The target is a CSD domain-containing protein.

Target sequence: MATGVVKWWNSEKGYGFIQVDDGSPDIFVHFSGLQTGQNGLEENQKVEFVVSQGTRGAQAVEVRALD

Starting nanobody, numbered sequentially along the chain: EVQLVESGGGLVQPGGSLRLSCAASGRISDLGPMAWYRQAPGKGRELVAGIFRNGRTNYADSVKGRFTISRDNAKNTLYLQMNSLRPEDTAVYYCAASGDRRITSGTIHLEIFDYWGQGTLVTVSS

Structure prediction before any mutation:
């Protein structure tokens, strides 16, 4: 389980990037990777997530807002 | 709108080299990251190499040390230098670009790319 801060979110395209707290590279997050009930993200929102290594690239999944 | 056109593909023997070019109709300095993907028959598209606006690069493990991505804003062109080619490098190679300039680093995911070229075939065979 990793944590980070939403760097930005594009509501039109349904994706954004998270700045990872441990200094790892910024990670892609798509709307489909948000936990149930999470309708999108906002810039500077604190989040908890799991890193998923997929064929389309690494992404954050099971993303949940902490604040 | 940006149009991307790849060139430079062809037939080459194992151990050979090719340089792919991707000409853009718009200014690539106005775009976010650009990348080369490839697709072998019966497989999905896979990232070969990506380059961010600041010049930082990302390579698939299978091509590290053999391929070099570069972009030339003055010529409005993205390049892929492919050395030490192997039969498993055989694929259609696609140029891709993101319209989102906020993507300055981080992981490269297929979904960030808004513009795609038609592809150029590279065949590595004796």
């Amino acid at each position: 389980m990793a944590t980070g801060v939403v760097k930005w979110w594009n509501s039109e395209k349904g994706y954004g990037f998270i700045q990872v707290d441990d200094g790892s590279p910024d990670i892609f997050v798509h709307f489909s990777g948000l936990q149930t009930g999470q309708n999108g993200l906002e810039e500077n929102q604190k989040v908890e997530f799991v890193v998923s290594q997929g064929t389309r690239g690494a992404q954050a999944v099971e993303v949940r807002a902490l604040d | 709108e940006v149009q991307l056109v790849e060139s430079g593909g062809g037939l080459v023997q194992p151990g050979g080299s090719l340089r792919l070019s991707c000409a853009a109709s718009g200014r690539i300095s106005d775009l976010g990251p650009m990348a080369w993907y490839r697709q072998a028959p019966g497989k999905g598209r896979e990232l070969v190499a990506g380059i961010f606006r600041n010049g930082r690069t990302n390579y698939a493990d299978s091509v590290k040390g053999r391929f070099t991505i570069s972009r030339d804003n003055a010529k409005n062109t993205l390049y892929l230098q492919m050395n030490s080619l192997r039969p498993e490098d055989t694929a259609v190679y696609y140029c891709a670009a993101s319209g989102d300039r906020r993507i300055t680093s981080g992981t490269i995911h297929l979904e960030i790319f808004d513009y795609w070229g038609q592809g150029t075939l590279v065949t590595v065979s004796s």

All structures and binding effects described here are computed, and none has been measured in a laboratory.

## Step 1: T107 and I112

The edits are T107→R and I112→A, both in the binder's CDR3 loop. T107 rests against target I27 and A58 and hydrogen-bonds to the backbone of D26, F28 and A58, while I112 lies on target Y15, F17 and F28. Owing to these edits, the modelled complex weakens, so the starting design remains the baseline.

R107 reaches target P25 but loses the bonds to F28 and A58, and A112 touches only F28. Lost hydrogen bonds and less coverage of the aromatic rings could both contribute.

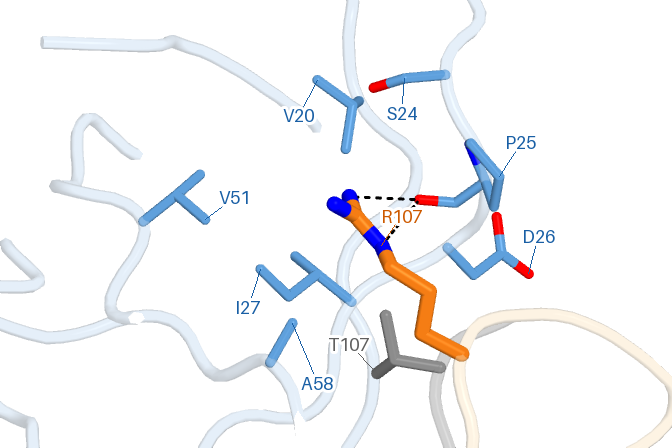
T107→R near target P25, D26, I27 and A58, with the old side chain gray, the new one orange and target residues blue. Each close-up shows one of several predicted models, with close polar atoms joined by dashes; only those that persist from model to model count as bonds in the text.

## Step 2: S105 and H109

S105→Q replaces a serine bonded to target D26, and H109→D replaces a ring nestled among target F28, R56, G57 and Q59. According to the prediction, the pair makes the binder worse at holding the target, and it is dropped. No reliable structure emerges to show why.

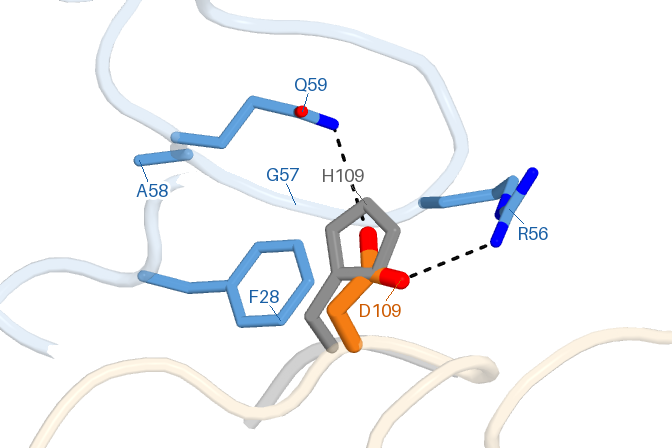
H109→D beside target F28, R56, G57 and Q59.

## Step 3: S105 and H109 again

S105→G and H109→N alter the same contacts. Scored against the target, this variant shows about the same predicted affinity, and the baseline stays.

G105 only grazes target F17, while N109 still meets F28 and R56 and bonds to the G57 backbone. A neutral amide seems able to stand in for histidine, and the serine's hydrogen bond may be dispensable.

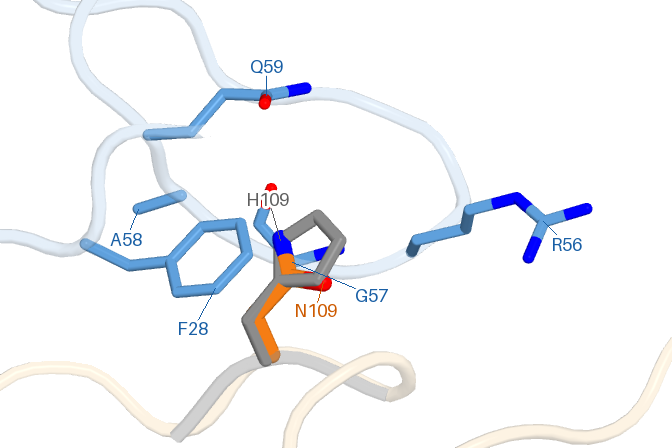
H109→N beside target F28, R56 and G57.

## Step 4: H109, L110 and E111

H109→W, L110→W and E111→Y make three neighbours aromatic. All the original residues touch target R56, with L110 adding a backbone hydrogen bond and E111 a salt bridge. The variant is predicted to engage the target far less strongly than the baseline does, and is discarded. Its pose is uncertain, though crowding and removal of the negative charge are plausible causes.

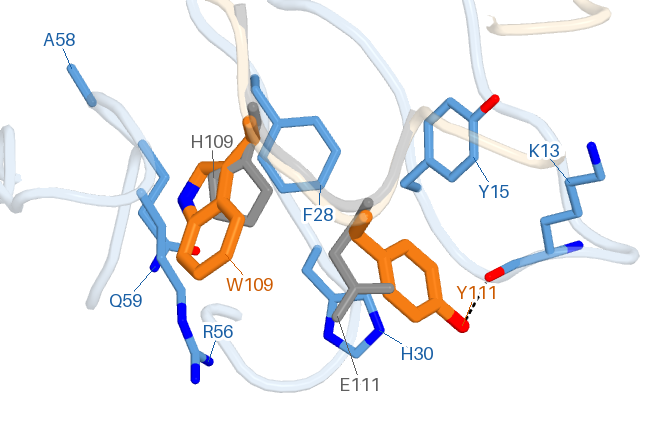
H109→W and E111→Y near target F28, H30 and R56.

## Step 5: T107 and I108

T107→S removes a methyl group from the residue lying on target I27 and A58, and I108→F enlarges one that skims R56 and G57. Together they likely disfavor complex formation, and neither is kept.

S107 retains only its bond to the target A58 backbone, and F108 gains nothing. The methyl group may help seat threonine for hydrogen bonding.

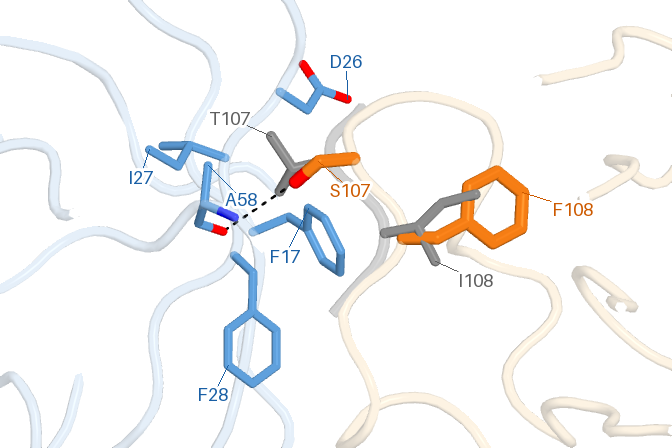
T107→S and I108→F with target D26, I27, F28 and A58.

## Step 6: H109 and L110

H109→D and L110→F change two residues that lean on target R56. Relative to the baseline, they make the nanobody a far poorer predicted binder and are set aside. The complex cannot be modelled with confidence, but both D109 variants fare badly, suggesting that a carboxylate is unwelcome beside target F28 despite the nearby arginine.

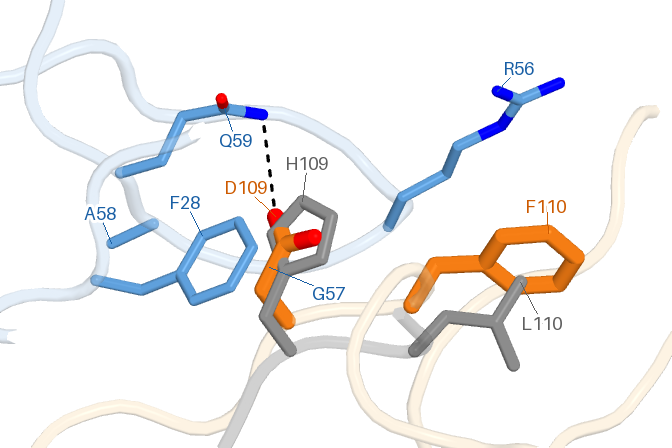
H109→D and L110→F near target F28, R56 and Q59.

## Step 7: D100 and D114

D100→K reverses a charge next to target W8, and D114→Y replaces the salt-bridge partner of target K13. Owing to these edits, the computed complex weakens greatly, and the baseline holds. There is no dependable pose, but removing both acids and adding a lysine may spoil the charge balance near K13.

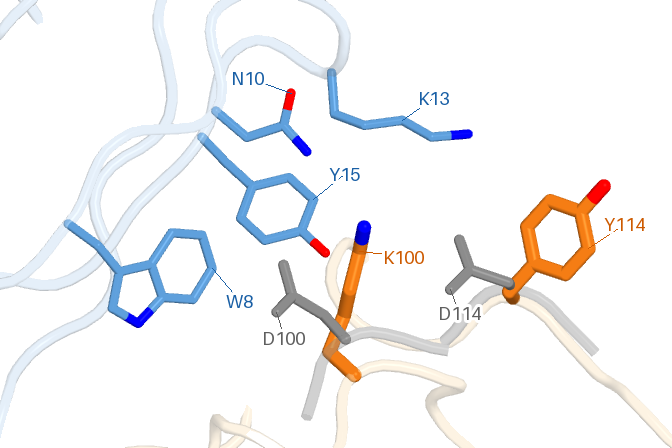
D100→K and D114→Y near target W8, N10 and K13.

## Step 8: I103, H109 and I112

This step combines I103→V, H109→N and I112→L. I103 covers target W8 and F17, H109 sits by F28 and R56, and I112 spans Y15, F17 and F28. According to the prediction, the trio leaves the binder worse at holding the target, so it is not adopted.

V103 and L112 keep their partners, N109 bonds to the target R56 backbone, and binder D100 gains a bond to target N10. These contacts do not explain the loss.

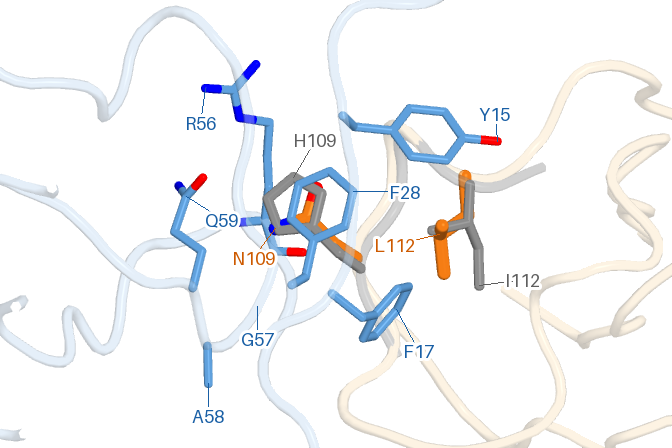
H109→N and I112→L with target Y15, F17, F28 and R56.

## Step 9: R102 and H109

R102→Y changes a residue that lies against target W8 and bonds to it through the backbone, while H109→Y enlarges the ring beside target F28. Scored against the target, the variant shows a large loss in predicted affinity and is dropped. Its placement is unresolved, but together with step 4 it hints at limited room around position 109.

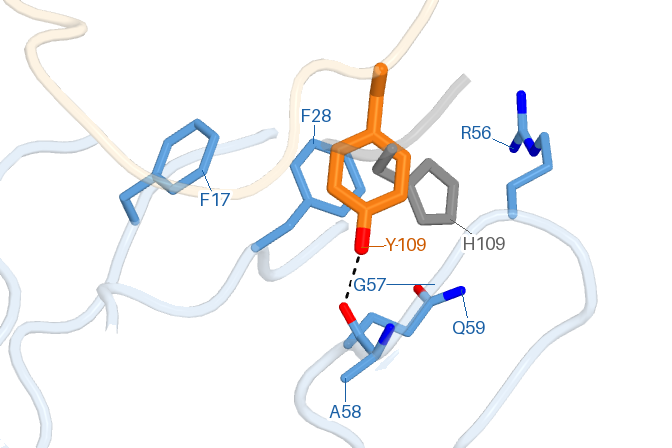
H109→Y near target F17, F28, R56 and Q59.

## Step 10: D100 and I112

D100→L replaces the acid next to target W8, and I112→L shifts the branch of the side chain on Y15, F17 and F28. This variant is expected to engage the target more strongly than the baseline does, and it becomes the new baseline.

L100 rests on target K13 and Y15, and L112 keeps the aromatic contacts while adding a backbone hydrogen bond to Y15. Binder framework residues Y37 and E46 now reach target R56 and T55, respectively, although binder E111 loses its salt bridge. A shifted fit may explain the gain, but neither edit can be credited alone.

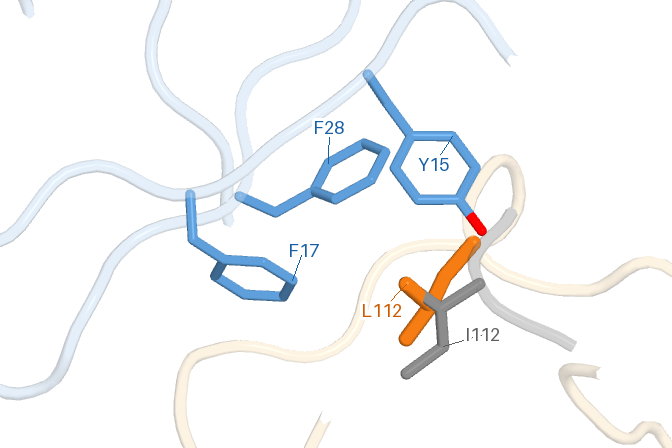
I112→L against target Y15, F17 and F28.

## Step 11: G106, I108 and L110

The edits are G106→D, I108→V and L110→M. In the current baseline, G106 brushes target F17 and D26, while I108 and L110 form backbone bonds with target A58 and R56, respectively. The combination likely disfavors complex formation strongly, and is rejected.

M110 preserves its contacts, but V108 loses its hold and the framework contacts vanish. D106 bonds to target D26 yet brings negative charges together, so repulsion is a likely cost.

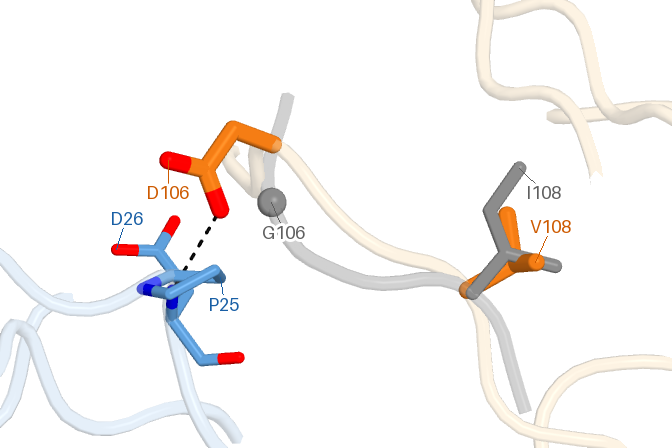
G106→D and I108→V near target P25 and D26, with the old binder overlaid on the new pose.

## Step 12: L100, T107 and L112

L100→D and L112→I restore the starting residues where the leucines touch target Y15, and T107→S trims the contact with I27 and A58. Relative to the baseline, the result is a poorer predicted binder and is not kept.

D100 makes only glancing contacts, I112 leaves target Y15, and S107 keeps its hydrogen bonds but loses I27. Reduced packing, including at the framework, may be responsible.

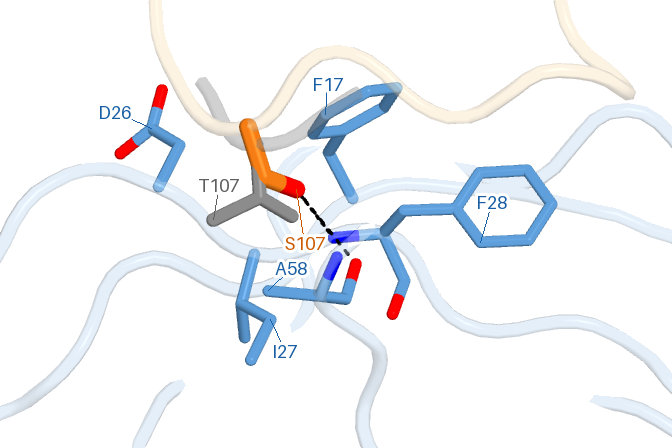
T107→S beside target D26, I27, F28 and A58.

## Step 13: P33, L100 and S105

P33→L in CDR1 accompanies L100→D and S105→G. P33 has no lasting target contact, L100 lies on target K13 and Y15, and S105 now only skims K7, F17 and D26. Owing to these edits, the modelled complex strengthens, and all three enter the baseline.

D100 meets target W8 and bonds to N10. Binder R102 bonds to W8 again and E111 regains its salt bridge with target R56, while the framework contacts disappear. L33 has no steady partner and G105 merely grazes F17, so any benefit from them probably comes through loop shape.

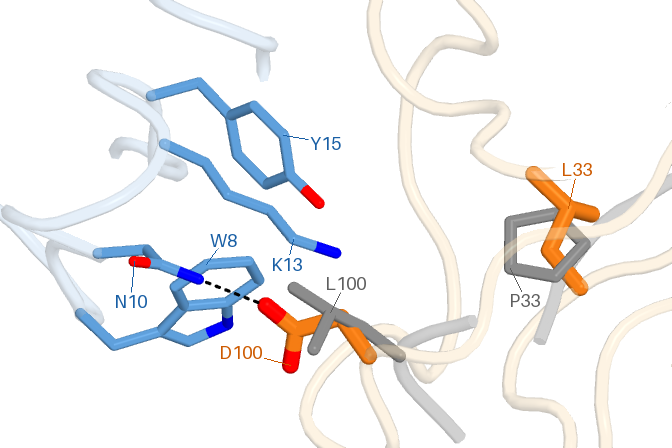
L100→D and P33→L, with target W8, N10, K13 and Y15.

## Step 14: L31 and R101

L31→I in CDR1 and R101→P in CDR3 change residues with no consistent target contact. According to the prediction, they make the binder better at holding the target, and both are carried forward.

Neither new residue engages the target steadily, so contacts do not explain the gain. Proline restricts the backbone and might hold CDR3 in a suitable shape, but its effect is not separated from that of I31.

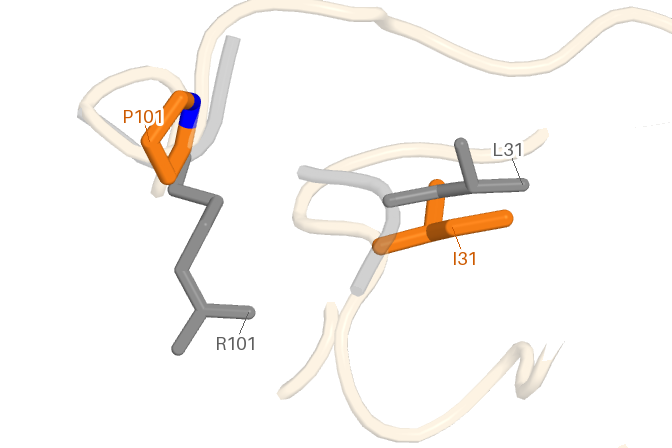
L31→I and R101→P, with no target residue close enough to draw.

## Step 15: D100 and G106

D100→M replaces the acid contacting target W8 and N10, and G106→H adds a side chain close to F17 and D26. Scored against the target, the variant suffers a large loss in computed affinity, leaving the baseline unchanged.

M100 spreads over target W8, N10, K13 and Y15, and H106 meets P25. However, binder T107 loses its links to D26, I27 and F28, which probably outweighs the new contacts.

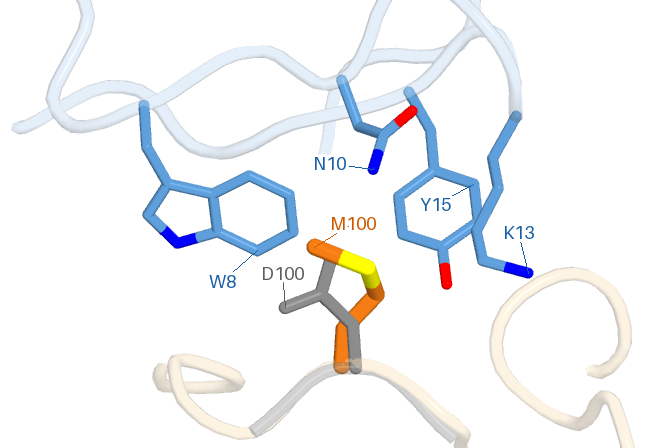
D100→M among target W8, N10, K13 and Y15.

## Step 16: G99, T104 and I108

The edits are G99→E, T104→E and I108→Q. G99 has no regular partner, T104 brushes target K7, and I108 skims R56, G57 and A58. The variant is predicted to engage the target far less strongly than the baseline does, and is discarded.

E104 forms a salt bridge with target K7, Q108 rests on R56, and E99 grazes K13. Yet binder T107 again loses D26, I27 and F28, suggesting that peripheral gains cannot replace this anchor.

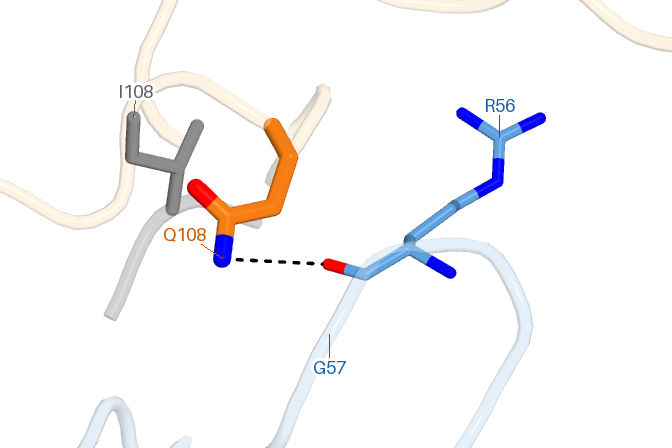
I108→Q beside target R56 and G57.

## What this target wants

The best design comes from step 14. It carries L31→I, P33→L, R101→P, S105→G and I112→L, has a confidently modelled interface, and is predicted to bind far better than the start.

Final sequence: EVQLVESGGGLVQPGGSLRLSCAASGRISDIGLMAWYRQAPGKGRELVAGIFRNGRTNYADSVKGRFTISRDNAKNTLYLQMNSLRPEDTAVYYCAASGDPRITGGTIHLELFDYWGQGTLVTVSS

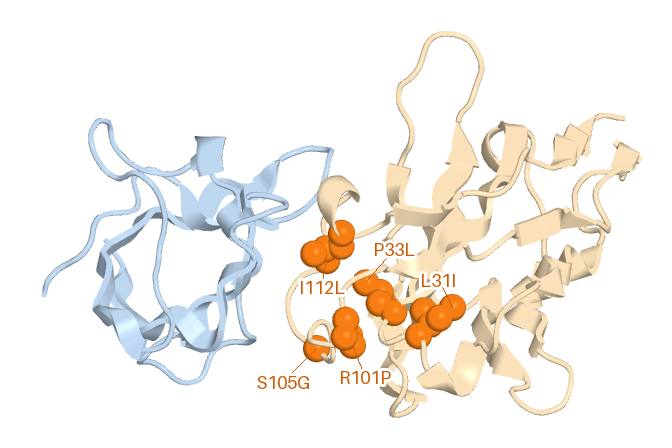
The final complex, with the target pale blue, the binder pale orange and side chains that differ from the start as orange spheres.

The predictions favor a CDR3 that covers the target's aromatic face: binder D100 and R102 against target W8, and medium-sized aliphatic residues at 103, on W8 and Y15, and at 112, on Y15, F17 and F28. They favor threonine at 107, bonded to the target backbone, and histidine or possibly asparagine at 109. Binder L110 supplies a backbone bond to target R56, while acids at 111 and 114 pair with target R56 and K13.

The predictions also reward some edits beside the interface, plausibly through loop shape. Because the edits come in groups, individual cautions are inferences: avoid aspartate or large aromatics at 109, replacing glycine at 106, removing the acids at 111 and 114, and any new contact that comes at the expense of T107.